The target is a DUF192 domain-containing protein from Gemmatimonadota.

Target sequence: MKLVTVTNRARGAQLGHRVEVADGFWTRLRGLLGRKGLDTGGGLLLTPCRGVHMMGMRFALDVLLLDGGRRVVGMYRDLAPGKRTRLHGEARHALELPAGTIERTGTREGDELTW

Starting nanobody sequence: EVQLQASGGGLVQAGGSLRLSCAASGRTSNIIAMAWFRQAPGKEREFVTAINVVWDVTSYTDSVKGRFTISRDNAKNTVYLEMNSLKPEDTAVYYCATVRGGRYQEYTSESDFEYWGQGTQVTVSS

Computed backbone of the complex, before any changes:
Amino acid sequence: MKLVTVTNRARGAQLGHRVEVADGFWTRLRGLLGRKGLDTGGGLLLTPCRGVHMMGMRFALDVLLLDGGRRVVGMYRDLAPGKRTRLHGEARHALELPAGTIERTGTREGDELTW
Amino acid sequence: EVQLQASGGGLVQAGGSLRLSCAASGRTSNIIAMAWFRQAPGKEREFVTAINVVWDVTSYTDSVKGRFTISRDNAKNTVYLEMNSLKPEDTAVYYCATVRGGRYQEYTSESDFEYWGQGTQVTVSS
């Protein structure tokens, strides 16, 4: 599994430094299912992806939907088990982060991320 | 494990209609998408249509848009394919497929699907 560091360029803040990249069939199928939580600095980057659901999850996440330019086009704070995002037609990536990360970093829609 | 039973195939004249059904049984909780694929003699199996049941989003291959409709019955874990204005090139074995727990929104590749039915033959005569 590839690991990346994801930074919010607009805020000068690191969103995660051990973010796993899920771009294969098996990794996209499984996601974070079966895990009890996500360590600080961890995360999951789903690509391609236009929306996220939390069916079968055991913990809440912060979720960002990103367009092809890696700009935030959707934000979901503390997305609970069993909930889902809307589908964001312009999104190409979804970034799953520990709950509270959006607030801690001041991340807003339109911010450009790098990894 | 999920078991899929496809039915409703048959012989029909060009311009005619058929309705296929695919019933899922077994561990059907958290099914995320259901789809139809088809395989004509001597050809690779190809995507026809899918429904993502989380968002109720449908996808169709271009050659069937406006003629085929996918739908589902939530209470019965069953998906249907209404096929209208059938053409001889629609002749194929039609397979239903499903996936549980997936995180992907567009399920249009064979590799996106985990469980497969046995298929049902559709033959469209000229």

All structures and binding effects here are computed and await experimental testing.

Mutating the nanobody's Gly101 to His, Arg103 to Gln and Glu106 to Ile reduces predicted binding. These CDR3 mutations remove the charges that pair with target Glu96 and Arg50, a possible cost, but the mutant has no reliable pose to check.

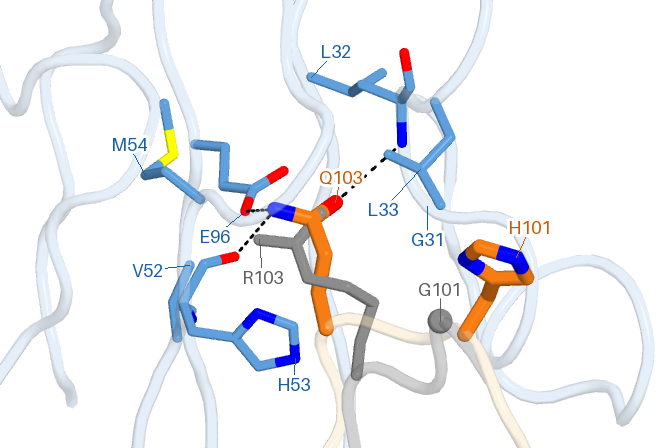
Arg103 to Gln and Gly101 to His near target Leu33, His53 and Glu96, with old side chains gray, new ones orange and target residues blue. In every panel, a dashed line is a polar contact in that particular model; only those that persist from model to model count as bonds in the text.

Val99 to Tyr, Arg103 to Asn, Ser111 to Trp and Asp112 to Trp together rank worse than the starting design. The salt bridge to target Glu96 is forfeited, and the new aromatic rings may crowd CDR3, though their placement is uncertain.

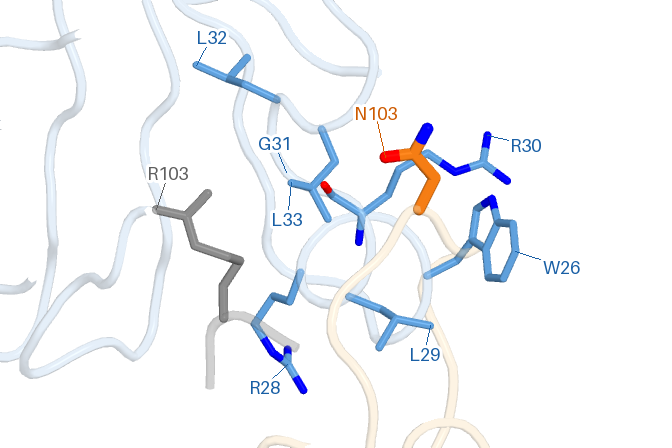
Arg103 to Asn, overlaid on the earlier pose, near target Arg28 and Leu33.

With Arg103 to Gln and Tyr104 to Gly, predicted binding is improved, and this mutant becomes the current lead. Gln103 gives up the salt bridge to target Glu96 but keeps the contact with Leu46 and the hydrogen bond to the His53 backbone. It also settles against target Val52 and His53 and bonds backbone to backbone with Arg28. Gly104 loses the tyrosine's contact with target Pro48, but its flexibility may help the loop fit. Neither mutation can be credited alone.

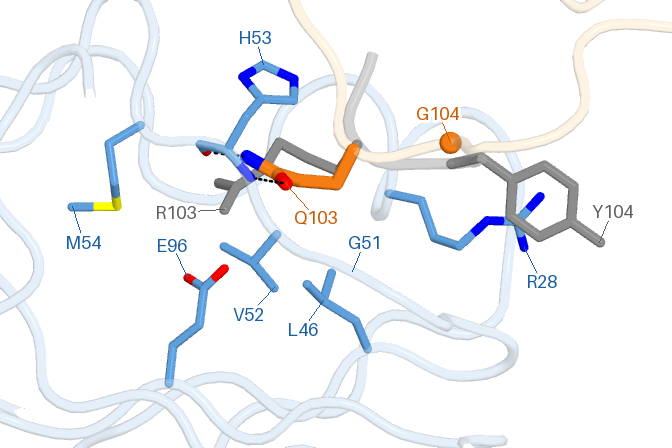
Arg103 to Gln and Tyr104 to Gly beside target Leu46, Val52 and His53.

The mutant carrying Gly102 to Val and Phe113 to Ile is predicted to bind much more weakly. Binder Phe113 has no lasting target contact, whereas the Gly102 backbone hydrogen-bonds to target Leu29 and His53. A branched side chain may distort that stretch.

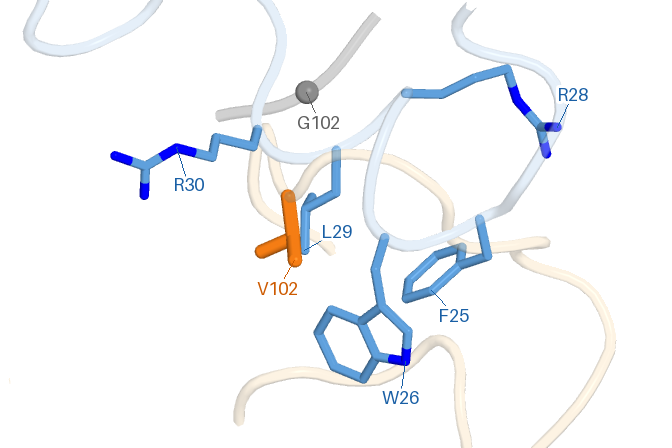
Gly102 to Val, overlaid on the earlier pose, near target Arg28 and Leu29.

Combining Val53 to Leu, Gly101 to His, Gln105 to Asp and Glu114 to Asp outperforms the current lead in silico, and all four are carried forward. Asp105 forms a salt bridge with target Arg50, still bonds to its backbone, and touches Leu87. His101 rests against target Leu33, which glycine only grazes, and Gln103 gains a hydrogen bond to the target's Leu32 backbone. Charge pairing and added packing plausibly explain the gain, since binder Leu53 and Asp114 make little or no contact.

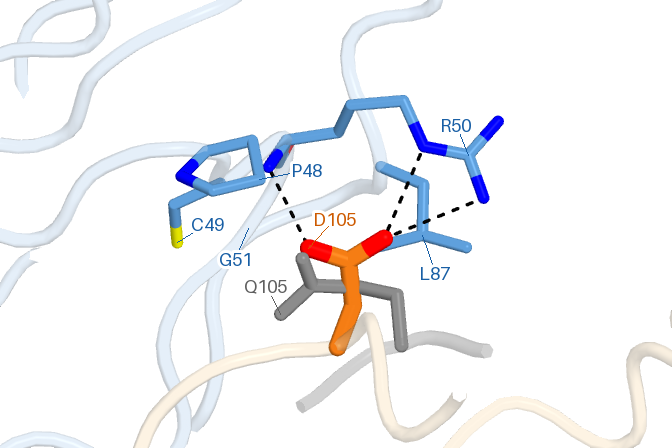
Gln105 to Asp beside target Arg50 and Leu87.

Changing Trp55 to Gln, Val57 to Trp and Asp112 to Leu is predicted to be severely damaging. In CDR2, Trp55 lies against target Gly51, Val52, His53, Arg84 and Leu87 and hydrogen-bonds to the Thr85 backbone. Glutamine probably cannot cover that surface, and Leu112 cannot keep the salt bridge to target Arg28.

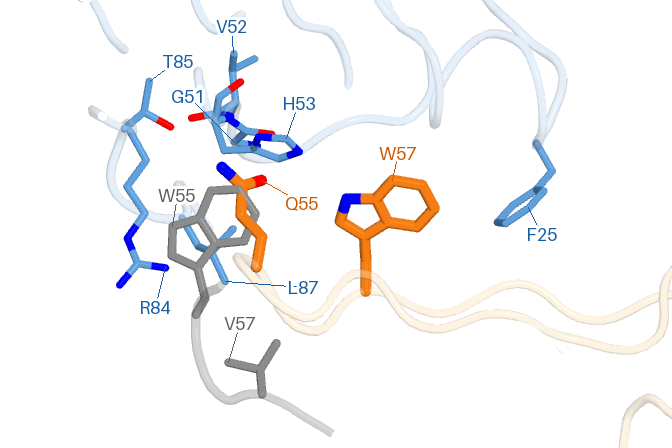
Trp55 to Gln and Val57 to Trp near target His53, Arg84 and Leu87.

Val54 to Gln, Val99 to Met, Gln103 to Lys and Glu106 to Phe rank far worse as a set. In the current lead, Gln103 hydrogen-bonds to target Leu32, His53 and Glu96. Lysine could pair with the glutamate but may not reproduce the amide's geometry. No dependable pose is available to separate the four effects.

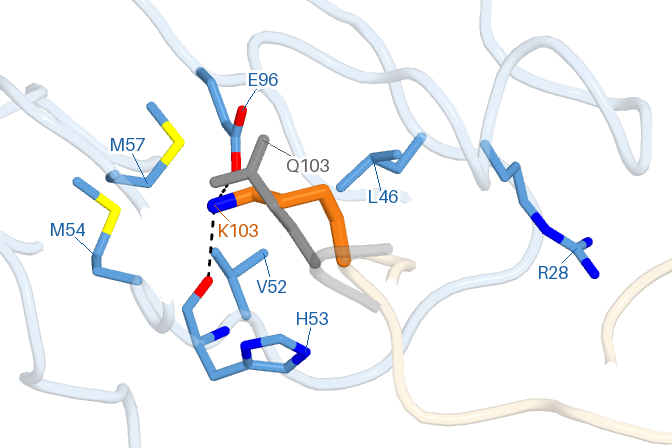
Gln103 to Lys near target His53 and Glu96.

After Arg100 to Ser, His101 to Lys, Glu106 to Asp and Asp114 to Tyr, predicted binding is sharply reduced. Losing the histidine ring against target Leu33 may matter, but the mostly light contacts at these positions do not explain so large a drop.

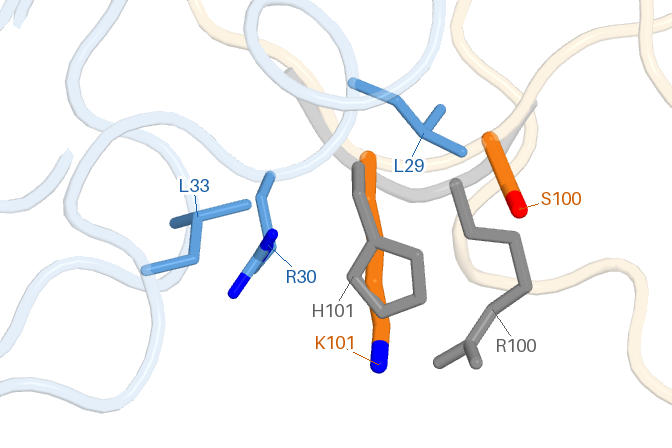
His101 to Lys and Arg100 to Ser near target Leu29, Arg30 and Leu33.

A mutant with Trp55 to Val, Gly102 to Asp and Gln103 to Arg underperforms badly in silico. All three original residues engage target His53, so shrinking the ring while adding bulk and charge to CDR3 probably disturbs the center of the site.

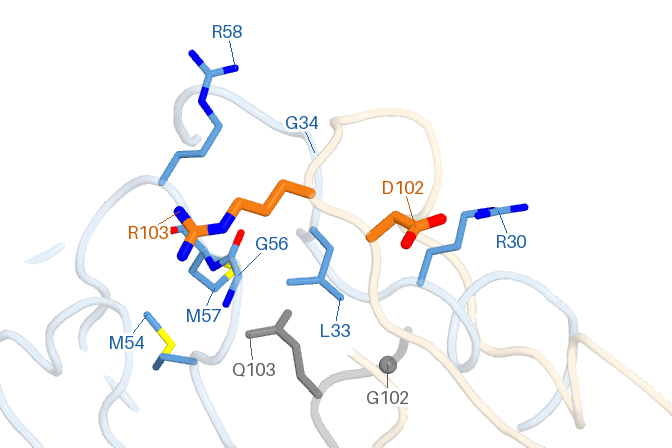
Gln103 to Arg and Gly102 to Asp, overlaid on the earlier pose, near target Leu33 and Met54.

Pairing Val99 to Phe with Glu106 to Met greatly reduces predicted binding. Binder Val99 sits against target Leu29, where phenylalanine may be too large. Glu106 bonds to target Arg28 through its own backbone, so the cost of changing its side chain is unclear.

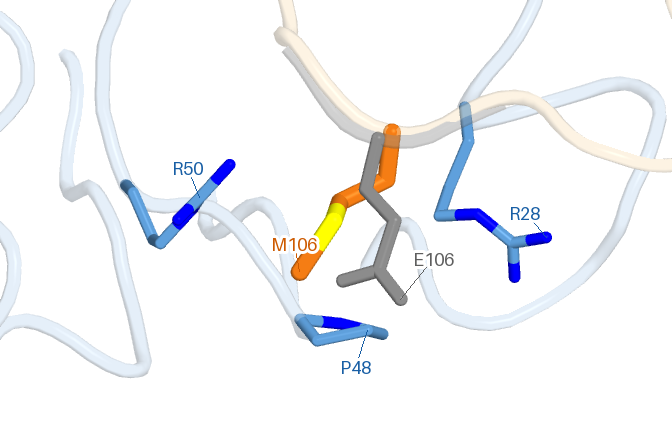
Glu106 to Met near target Arg28, Pro48 and Arg50.

With Trp55 to Phe and Gly104 to Ser, the nanobody is predicted to bind far more weakly. Phenylalanine is aromatic but smaller, and lacks a ring NH to offer the target's Thr85 backbone. Gly104 skims target Leu46, Cys49, Gly51 and His53, where even serine may not fit.

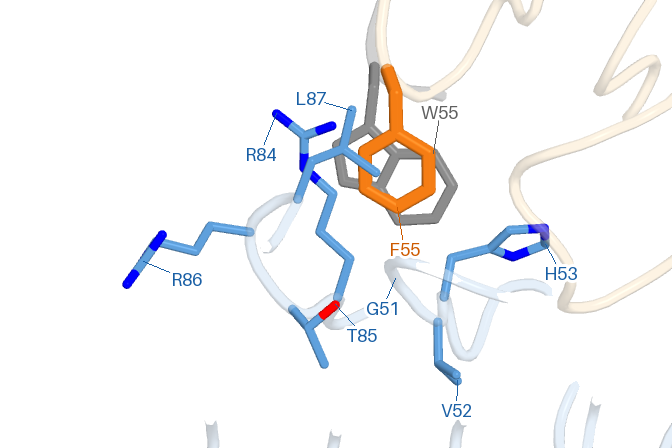
Trp55 to Phe beside target His53, Thr85 and Leu87.

Val54 to Ser, Gly104 to Ile, Ser111 to Asp and Phe113 to Tyr are predicted to be highly damaging together. Ser54 offers less nonpolar surface to target His53, and Ile104 adds bulk where the loop runs close to the target. Either could contribute.

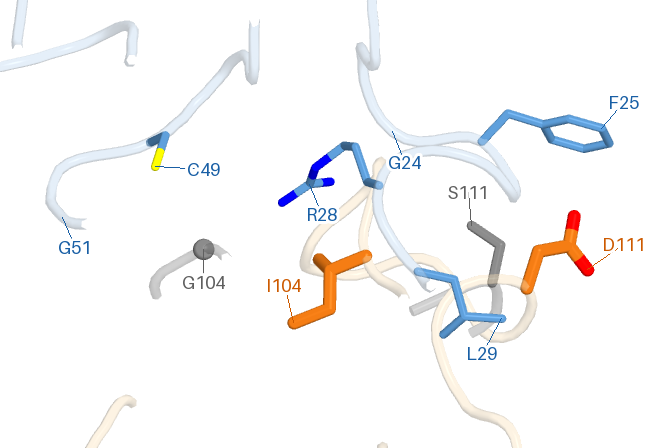
Gly104 to Ile and Ser111 to Asp, overlaid on the earlier pose, near target Phe25, Cys49 and Gly51.

The combination of Trp55 to Met, His101 to Leu, Gln103 to Val and Glu106 to Ser ranks much worse. Met55 and Val103 lack the hydrogen-bond donors of the side chains they replace, suggesting that hydrophobicity alone is insufficient around target His53.

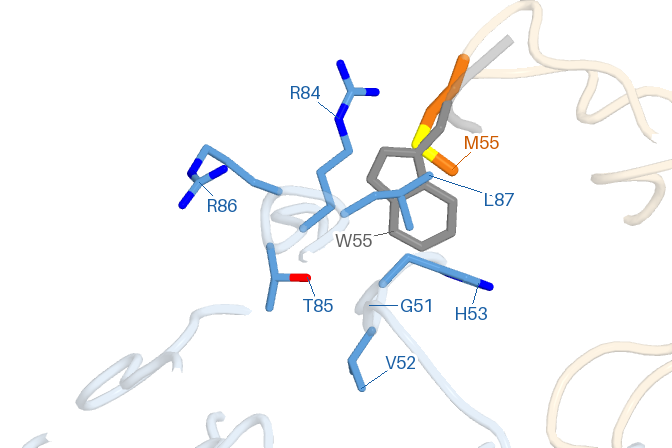
Trp55 to Met, overlaid on the earlier pose, near target His53 and Thr85.

Mutating His101 to Glu, Gly102 to Glu and Asp114 to Trp reduces predicted binding. The nanobody docks differently, with Trp114 against target Leu29 and neither glutamate in steady contact. The packing of binder residue 101 against target Leu33 disappears, as do the bonds from binder residue 102 to target Leu29 and His53.

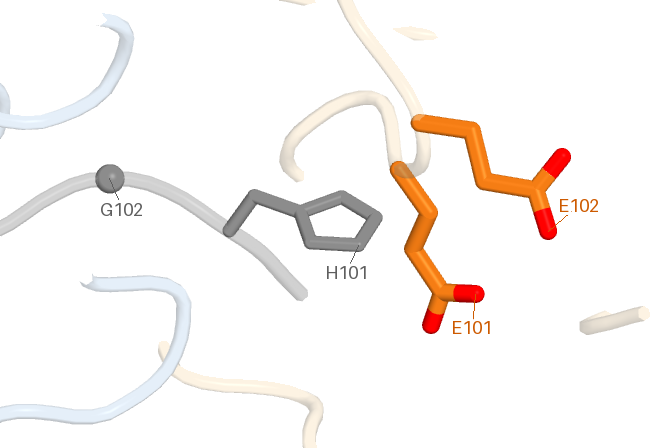
Gly102 to Glu and His101 to Glu, with the old binder overlaid on the new pose.

The mutant with Val57 to Thr, Glu106 to Ile and Ser111 to Tyr is predicted to bind more tightly and becomes the current lead. Ile106 meets target Pro48 and Tyr111 meets target Phe25, while Thr57 only brushes target Leu87. Target Arg30 gains contacts with binder Gln103, Tyr107, Tyr111 and Asp112. These and the new nonpolar packing appear to outweigh losing the Asp112 salt bridge to target Arg28 and the Gly102 bond to target Leu29. Ile106 also appears in the first mutant, so its value may depend on its neighbors.

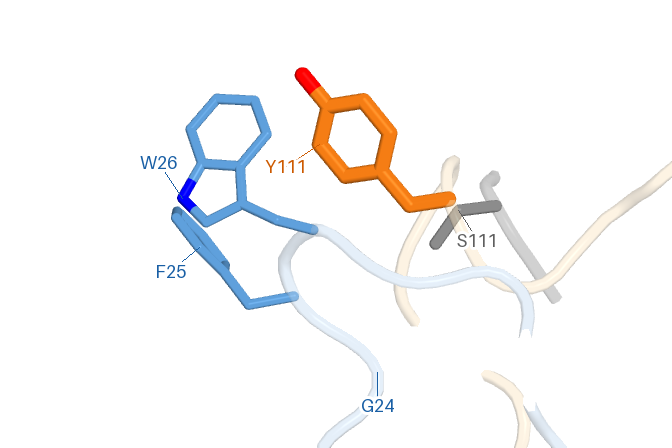
Ser111 to Tyr beside target Gly24, Phe25 and Trp26.

Val54 to Thr, Asp105 to Gly, Ile106 to His and Phe113 to Tyr together underperform heavily in silico. Glycine cannot form the salt bridge to target Arg50, and more polar side chains replace those touching target His53 and Pro48. Any of these losses may contribute.

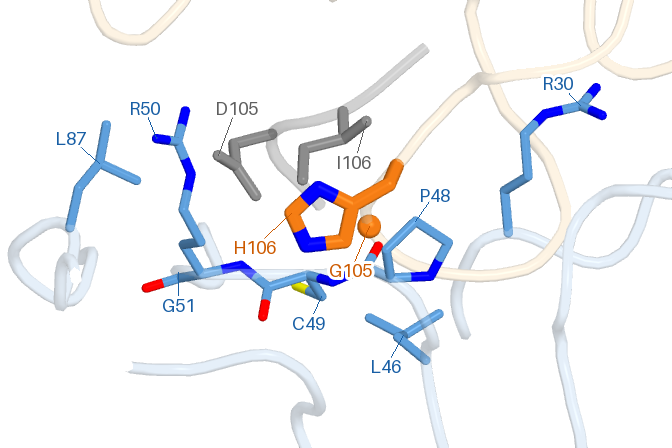
Asp105 to Gly and Ile106 to His, overlaid on the earlier pose, near target Pro48 and Arg50.

With Val54 to Leu, Asp105 to Asn and Asp114 to Ile, predicted binding is greatly reduced. The current lead's Asp105 and Asp114 pair with target Arg50 and Arg30, respectively. Neutralizing both is a likely cause, although leucine may also fit poorly against target His53.

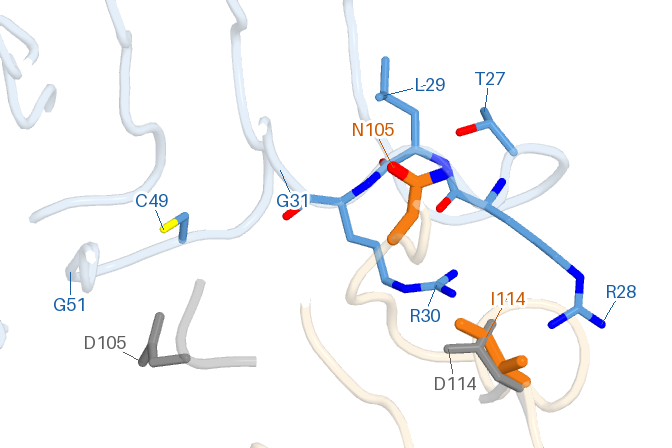
Asp105 to Asn and Asp114 to Ile, overlaid on the earlier pose, near target Arg30 and Cys49.

The best design carries Leu53, Thr57, His101, Gln103, Gly104, Asp105, Ile106, Tyr111 and Asp114. It ranks far better than the start, with moderate confidence in its predicted interface.

Final sequence: EVQLQASGGGLVQAGGSLRLSCAASGRTSNIIAMAWFRQAPGKEREFVTAINLVWDTTSYTDSVKGRFTISRDNAKNTVYLEMNSLKPEDTAVYYCATVRHGQGDIYTSEYDFDYWGQGTQVTVSS

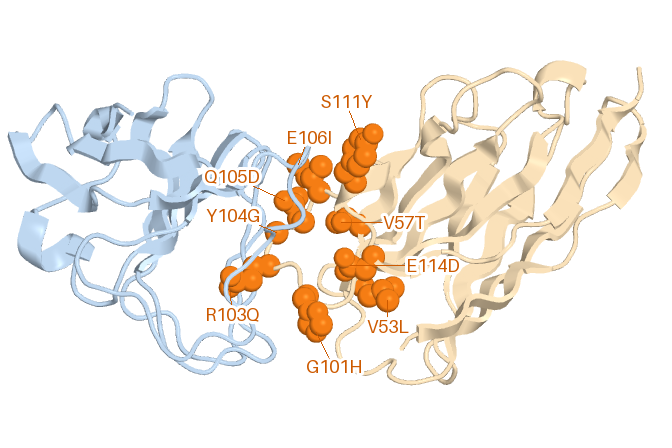
The final complex, with the target pale blue, the binder pale orange and side chains that differ from the start as orange spheres.

The predictions favor a binder that surrounds target His53, using Ile32 from CDR1, Val54 and the broad, hydrogen-bonding ring of Trp55 from CDR2, and the Gly102 backbone and Gln103 amide from CDR3. They also favor acidic side chains at binder positions 105 and 114, facing target Arg50 and Arg30. Around this core, binder His101, Ile106 and Tyr111 supply rings or aliphatic surface for the target's nonpolar Leu33, Pro48 and Phe25.

The predictions disfavor replacing binder Trp55 or Val54, adding side chains at Gly102 or Gly104, enlarging Val99, exchanging Gln103, or neutralizing Asp105 and Asp114. Every mutant combines mutations, and most that rank worse lack a trustworthy pose, so these preferences for individual positions remain inferences.